# A minibinder against a putative scorpion venom protein

The surface that the binder covered on its target, a putative venom protein from scorpions, ran from a helix rich in charged side chains, across a loop bearing arginine and isoleucine, to a patch of aromatic residues and prolines. The binder, a miniprotein of 63 residues, laid its first helix along the target's helix and its second over the aromatic patch, while the start of its third helix met the arginine.

Target sequence: MKTFISIVVLISIAGTLAQKKTECQESREKALKSNARIKAIIPVCDTNGDYAGLQCHEGSKFCSCWRKDGTPITQPSGKIKACECHRQKDESSKKGLIGAFIPQCAEDGKFHKKQCWGSTGHCWCADPETGKNTTQRVRGKLSC

Starting binder sequence: NDLEEAFREFIARAARNPLFKEYFAELYRQMDRSEKRLFRRAIREYLRKYPGENAEEFYRILQ

Modelled complex:
Amino acid sequence: MKTFISIVVLISIAGTLAQKKTECQESREKALKSNARIKAIIPVCDTNGDYAGLQCHEGSKFCSCWRKDGTPITQPSGKIKACECHRQKDESSKKGLIGAFIPQCAEDGKFHKKQCWGSTGHCWCADPETGKNTTQRVRGKLSC
Amino acid sequence: NDLEEAFREFIARAARNPLFKEYFAELYRQMDRSEKRLFRRAIREYLRKYPGENAEEFYRILQ
Repeated sequence: MKTFISIVVLISIAGTLAQKKTECQESREKALKSNARIKAIIPVCDTNGDYAGLQCHEGSKFCSCWRKDGTPITQPSGKIKACECHRQKDESSKKGLIGAFIPQCAEDGKFHKKQCWGSTGHCWCADPETGKNTTQRVRGKLSC
Repeated sequence: NDLEEAFREFIARAARNPLFKEYFAELYRQMDRSEKRLFRRAIREYLRKYPGENAEEFYRILQ
């Protein structure tokens, strides 16, 4: 019974998803057809068909962070391992709101353990992987 | 040509961020003669549409 239900659900999902290729999927297909030796031009797509945040250039040790629309938001770097912090930073910066919180990202692309909101003077500790607050916001001395 | 089109799309996306400019020279160095010809053609097409700051590295490649 569970196996039957799982098979039916998978068939239905596959049928729904077969409608239209995304821009990332089309670009990936074209690059794969090209037989390029330079694999850095082959984009990686996420499960929704958007550009994956982390783009590692195969055949090289460099990665970069990209928006879902396929715009790079960092230089290629040998140290970048994660892109969620850079994506949040980019989203906040694009809004152009004076005094808005801008996440601070570490060299490897993870969140700095200490986050500060410049316009309010508040800082807090954050989970490096998720960027979620692990302490209250404070205006004084803070050690993470 | 599928490769030239793939180069055009890659350039158009990667060049959206001017911080990517030094990386194009590194990619170009890894290409063989046929790939370099197609990549230069794609660069020239890009520069006709979008002249600007990111173009410095492109002009170096085209020399």

All structures and changes in binding described here were predicted by computation, and none was measured. In each round, a script made one mutation in the binder, and the variant was compared with the running best, initially the starting design.

## Helix 2 and the turn into helix 3

Round 1 changed tyrosine 23 to serine, and predicted binding became much weaker. From helix 2, the tyrosine had rested against the target's His57 and Pro76. The serine variant could not be placed on the target with confidence, so its contacts were unknown. Aromatic rings pair well with histidine and proline, and serine was probably too small to cover that surface.

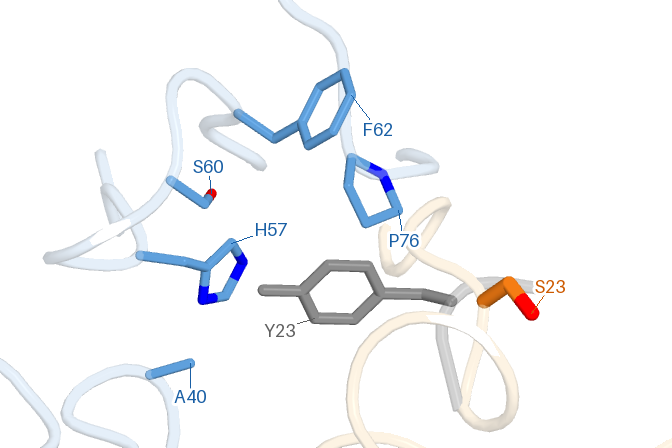
Tyrosine 23 to serine, overlaid on the earlier pose, with the old side chain in gray, the new one in orange and target residues, including His57, Phe62 and Pro76, in blue. Throughout, dashed lines are the polar contacts of just the one model drawn; only those that persist from model to model count as bonds in the text.

In round 2, glutamate 35 to tryptophan was predicted to be very damaging. The glutamate, in helix 3, had formed a salt bridge with the target's Arg37, and no reliable binding arrangement emerged after its replacement. Either the missing negative charge or the bulk of the new ring could have been responsible.

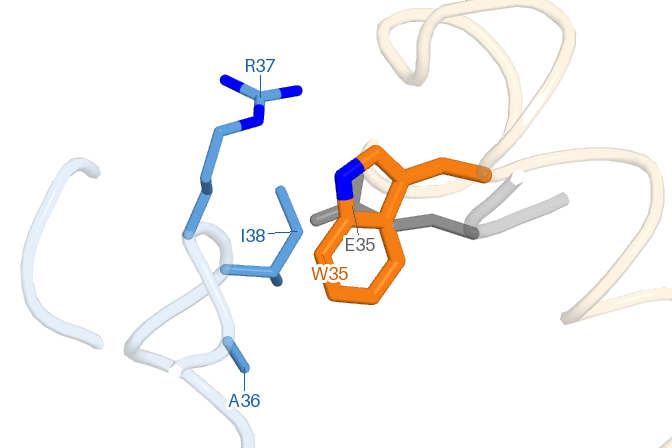
Glutamate 35 to tryptophan, overlaid on the earlier pose, beside the target's Ala36, Arg37 and Ile38.

Aspartate 32 to serine, in round 3, was predicted to be harmful. Sitting in the loop before helix 3, the aspartate had also made a salt bridge with the target's Arg37, which serine hardly reached. The binder's Glu35 lost its own bridge to that arginine and hydrogen-bonded to its backbone instead. New packing along helix 1 apparently did not make up for the lost charge pairing.

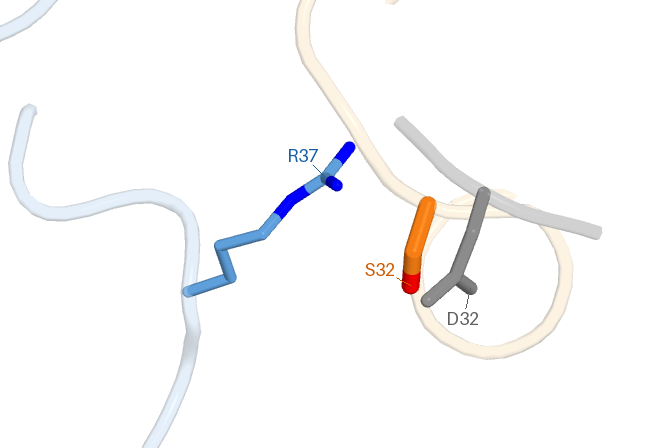
Aspartate 32 to serine, with the target's Arg37.

Round 4 took phenylalanine 20 to leucine and gave far weaker predicted binding. This helix 2 ring had nestled among the target's His57, Ser64, Trp66, Pro72 and Pro76, whereas leucine left the binder's placement uncertain. Since leucine is also hydrophobic, the site seemed to depend on the size and flat shape of the ring.

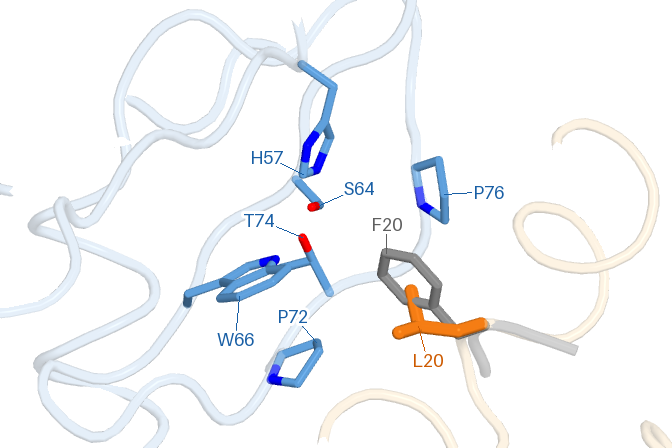
Phenylalanine 20 to leucine, among the target's His57, Ser64, Trp66, Pro72 and Pro76.

The mutation in round 5, glutamate 35 to serine, was predicted to be severely harmful. Serine had no charge to offer the target's Arg37, and the complex could not be modelled with confidence. With a small side chain faring badly here too, crowding alone was an unlikely explanation.

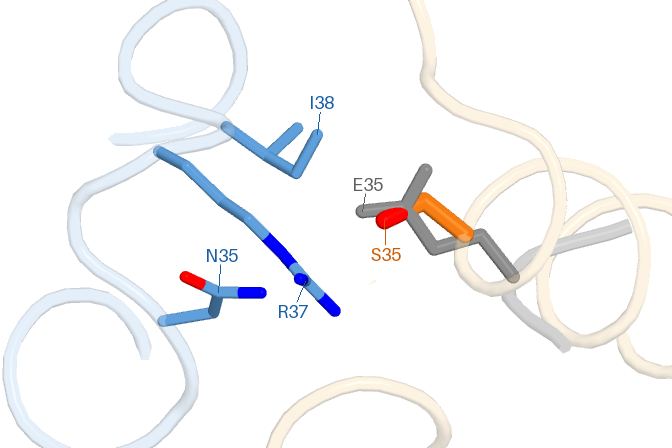
Glutamate 35 to serine, near the target's Asn35, Arg37 and Ile38.

With glutamate 35 to tyrosine in round 6, predicted binding was again much weaker. No dependable structure replaced the one containing the salt bridge to the target's Arg37. Tryptophan, serine and tyrosine differ widely in size but are all neutral, which pointed to the loss of the carboxylate as the common cause.

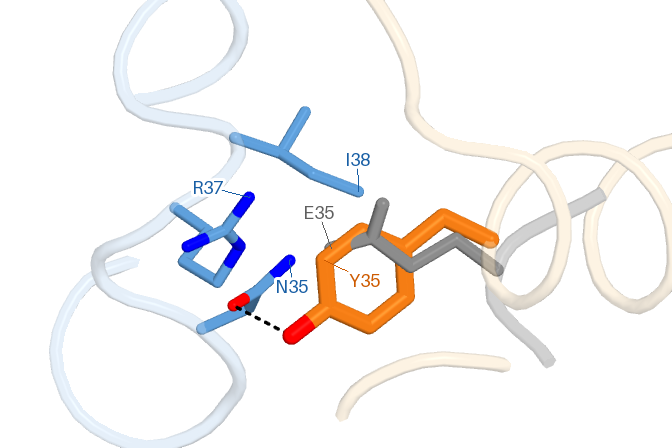
Glutamate 35 to tyrosine, near the target's Asn35, Arg37 and Ile38.

Round 7 changed leucine 27 to proline, which was predicted to be highly damaging. The leucine had leaned from helix 2 onto the target's Ile38, and the variant had no clear position on the target. Proline lacks the backbone hydrogen that a helix uses for bonding, so it may have distorted the helix as well as removing a hydrophobic contact.

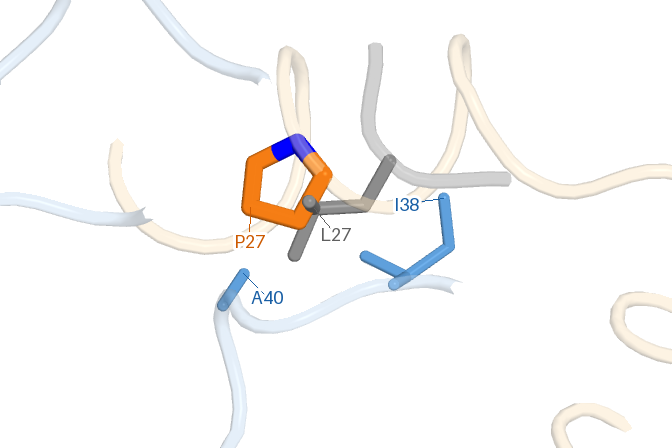
Leucine 27 to proline, with the target's Ile38 and Ala40.

## The far end of helix 1 and the flank of helix 2

In round 8, arginine 13 to glutamate weakened predicted binding greatly. From helix 1, the arginine had formed a salt bridge with the target's Glu23, hydrogen-bonded to its Tyr51 and lain against its Trp66. The variant's contacts could not be established, but reversing the charge would plausibly have turned attraction to Glu23 into repulsion.

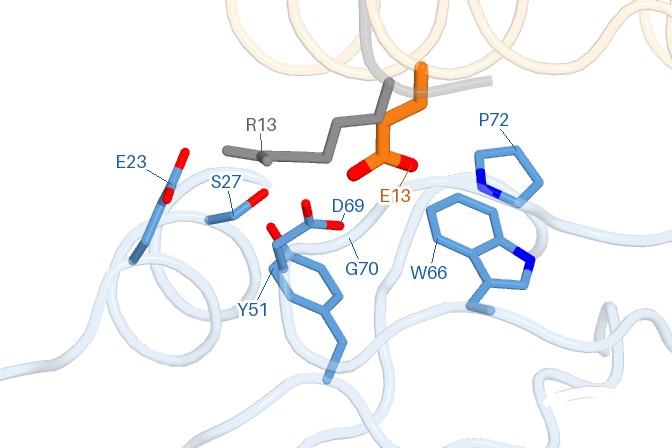
Arginine 13 to glutamate, overlaid on the earlier pose, with target residues including Glu23, Tyr51 and Trp66.

Arginine 13 to leucine followed in round 9 and was also predicted to be very harmful. Leucine could supply neither the salt bridge to the target's Glu23 nor the hydrogen bond to its Tyr51, and no trustworthy arrangement was found. Repulsion could not explain a neutral replacement, so arginine's reach and charged tip probably mattered in themselves.

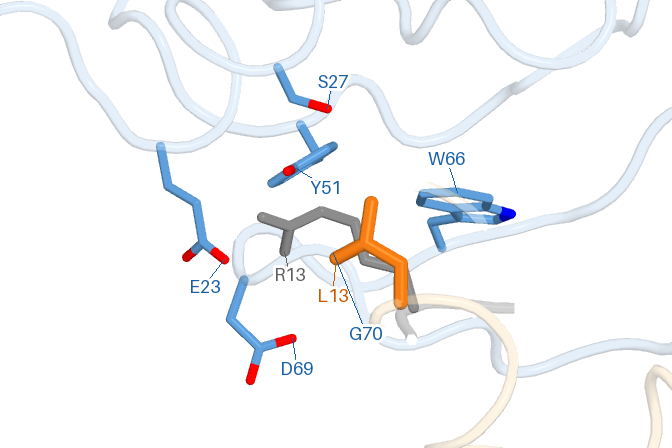
Arginine 13 to leucine, with target residues including Glu23, Tyr51 and Trp66.

Round 10 changed glutamate 22 to histidine, and predicted binding was weaker. Neither side chain at this helix 2 position kept a lasting contact with the target. Elsewhere, the binder's Leu19 and Glu26 gained packing, while its Arg16 lost a hydrogen bond to the target's Thr71. These scattered shifts did not clearly explain the result.

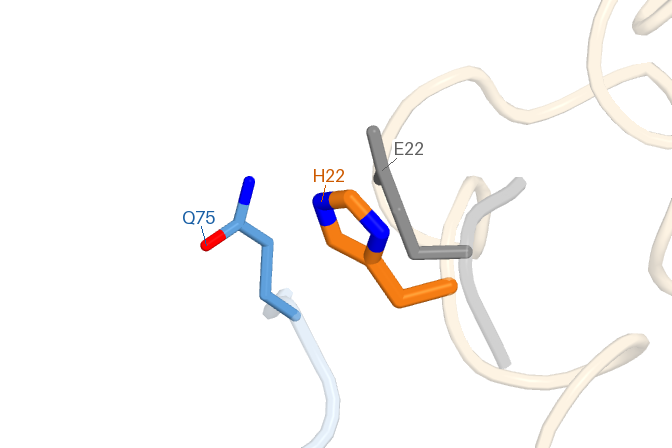
Glutamate 22 to histidine, with the target's Gln75.

Alanine 14 to histidine, in round 11, was predicted to be damaging. The helix 1 alanine had only grazed the target's Trp66 and Pro72, and with histidine the binder's position became doubtful. There may have been too little room for a ring.

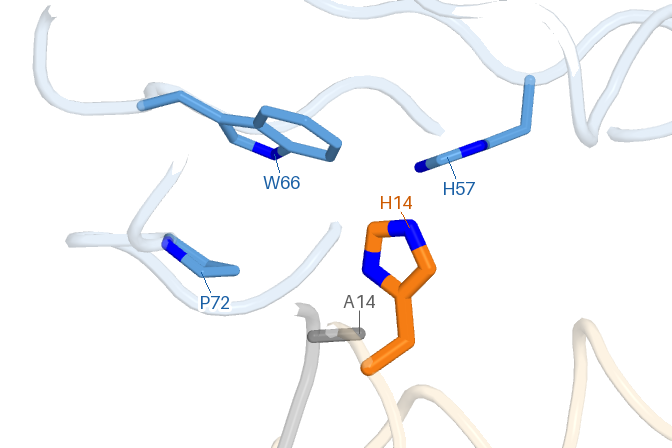
Alanine 14 to histidine, near the target's His57, Trp66 and Pro72.

## Helix 1 along the target's helix

Round 12 shortened glutamate 5 to aspartate, a mutation predicted to be harmful. Both side chains touched the target's Lys30, but only glutamate formed a salt bridge with it, presumably because of its extra methylene group. Contacts from the binder's Arg16 to the target's Thr71 and from the binder's Tyr23 to the target's His57 also disappeared. The starting design was still the running best.

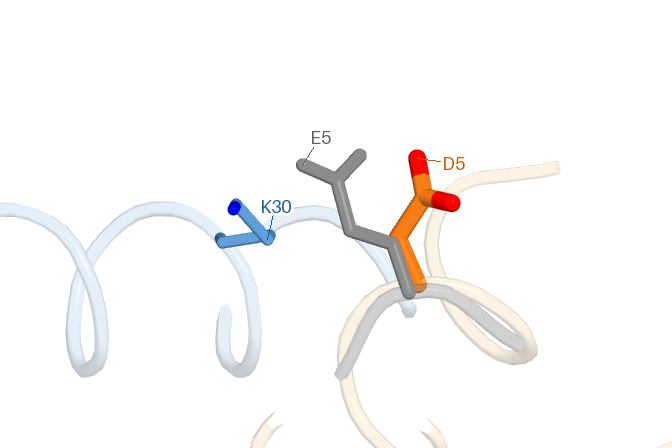
Glutamate 5 to aspartate, with the target's Lys30.

Round 13 shortened glutamate 9 to aspartate, and predicted binding was stronger. One helical turn beyond position 5, the aspartate kept the hydrogen bond to the target's Ser27 but lacked the salt bridge to its Lys30 in this model. The binder's Ala6 also lost contact with the target's Ala31. These losses did not explain the gain, though a shorter side chain may have been easier to hold in place. The variant with Asp9 became the running best.

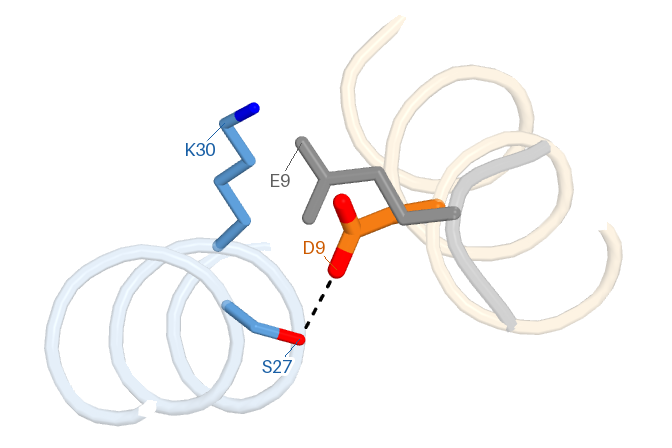
Glutamate 9 to aspartate, with the target's Ser27 and Lys30.

In round 14, aspartate 2 to leucine was predicted to be advantageous. At the start of helix 1, aspartate had touched the target's Ser34, and leucine reached its Lys33 as well. The binder's Ala6 regained the target's Ala31, and the binder's Arg13 met the target's Gly70. Lysine carries a long hydrocarbon stem beneath its charge, which may have suited a hydrophobic neighbour. Leu2 was carried forward with Asp9.

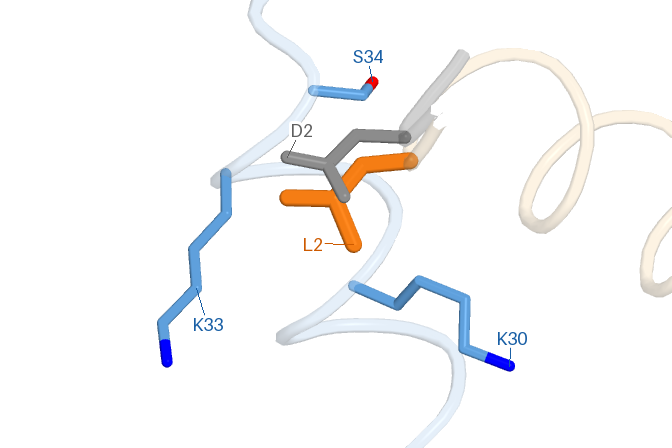
Aspartate 2 to leucine, beside the target's Lys30, Lys33 and Ser34.

Alanine 6 to valine, in round 15, led to weaker predicted binding. Alanine had sat against the target's Ala31, and valine additionally touched its Lys30 and Ile41. However, hydrogen bonds were lost from the binder's Asp9 to the target's Ser27 and from the binder's Arg16 to the backbone of the target's Asp69. The branched side chain may have wedged helix 1 out of position, so that added packing came at the expense of polar contacts. Alanine was retained.

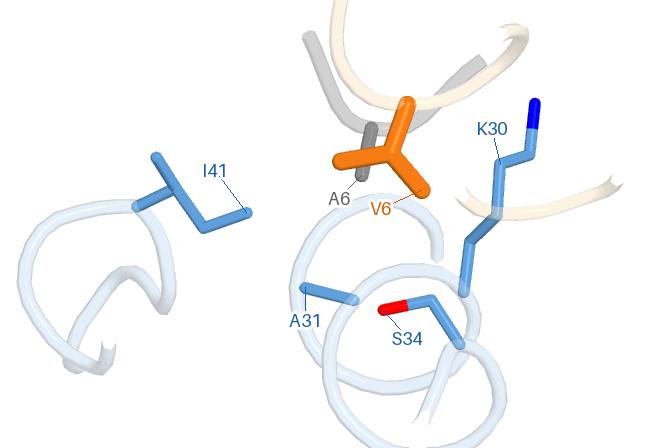
Alanine 6 to valine, among the target's Lys30, Ala31, Ser34 and Ile41.

## Helix 2 and its flanking loops

Round 16 changed tyrosine 23 to phenylalanine, which was predicted to be helpful. The ring stayed against the target's His57 and Pro76 and now met its Phe62 too. Taken with the serine result, this suggested that the ring was the useful part of tyrosine and fitted the patch better without a hydroxyl group. Phe23 joined Leu2 and Asp9 in the running best.

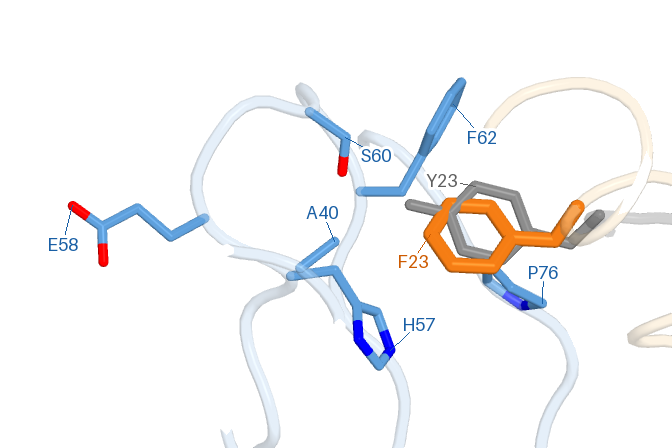
Tyrosine 23 to phenylalanine, with target residues including His57, Phe62 and Pro76.

Round 17 changed methionine 31 to phenylalanine, and predicted binding was far weaker. From the loop after helix 2, both side chains touched the target's Ile38, but the binder's Phe20 lost contact with the target's His57. A rigid ring in place of flexible methionine may have shifted the helix, although the contacts hardly accounted for so large an effect.

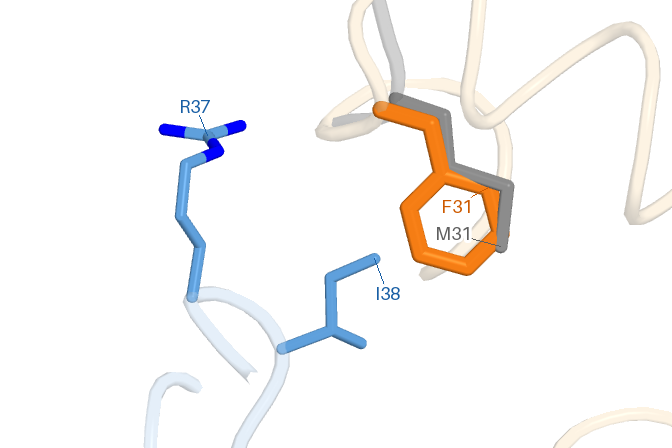
Methionine 31 to phenylalanine, beside the target's Arg37 and Ile38.

In round 18, asparagine 17 to phenylalanine was predicted to be very damaging. The asparagine, in the loop before helix 2, had hydrogen-bonded to the backbone of the target's Pro72. Phenylalanine spread over the target's Pro72, Ile73 and Gln75 but could not form that bond, and the binder's Phe20 came away from the target's His57 and Trp66. The hydrogen bond had perhaps helped to seat Phe20.

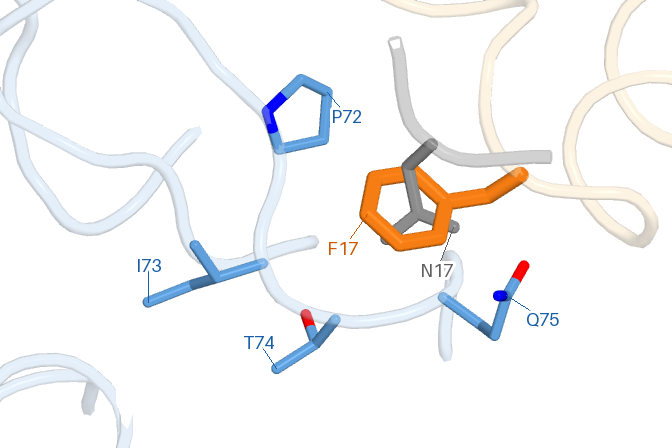
Asparagine 17 to phenylalanine, with the target's Pro72, Ile73, Thr74 and Gln75.

Phenylalanine 20 to arginine, in round 19, was predicted to be harmful. The ring had been surrounded by target residues including His57, Trp66 and Pro76, whereas arginine merely brushed Pro76. The binder gained packing on the target's Ile38, but its Glu35 lost the salt bridge to the target's Arg37. Like leucine, arginine seemed unable to fill the site as the aromatic ring had.

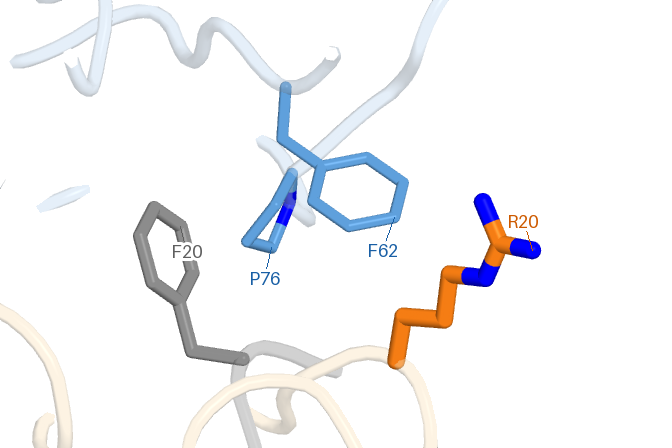
Phenylalanine 20 to arginine, with the earlier binder overlaid on the new pose, near the target's Phe62 and Pro76.

## The whole interface

The best design overall combined aspartate 2 to leucine, glutamate 9 to aspartate and tyrosine 23 to phenylalanine, and its predicted binding was much stronger than that of the starting design. Its interface was modelled with confidence, and here the binder's Asp9 did form a salt bridge with the target's Lys30, a reason for caution about any contact missing from a single model.

Final binder sequence: NLLEEAFRDFIARAARNPLFKEFFAELYRQMDRSEKRLFRRAIREYLRKYPGENAEEFYRILQ

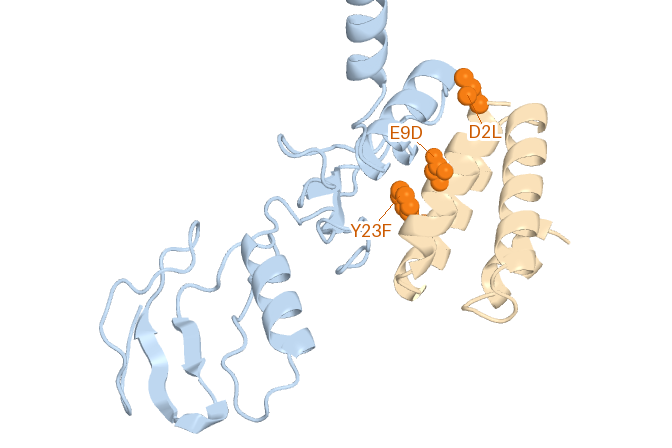
The final complex, with the target in pale blue, the binder in pale orange and the side chains that differ from the start as orange spheres.

Over the target's His57, Phe62, Trp66 and nearby prolines, the predictions favored phenylalanine at binder positions 20 and 23. Around that patch they favored complementary charges on the binder: Arg13 for the target's Glu23, Asp32 and Glu35 for its Arg37, and acids near its Ser27 and Lys30, with the longer glutamate at position 5 and the shorter aspartate at position 9. Leucine was preferred to aspartate at binder position 2, while hydrogen-bonding Asn17 and flexible Met31 suited the binder's loops.

The predictions argued against removing those charges, placing proline in helix 2, enlarging the alanines at binder positions 6 and 14, or putting phenylalanine at positions 17 and 31. Extra packing tended to be favored only when the existing hydrogen bonds, salt bridges and aromatic contacts stayed in place.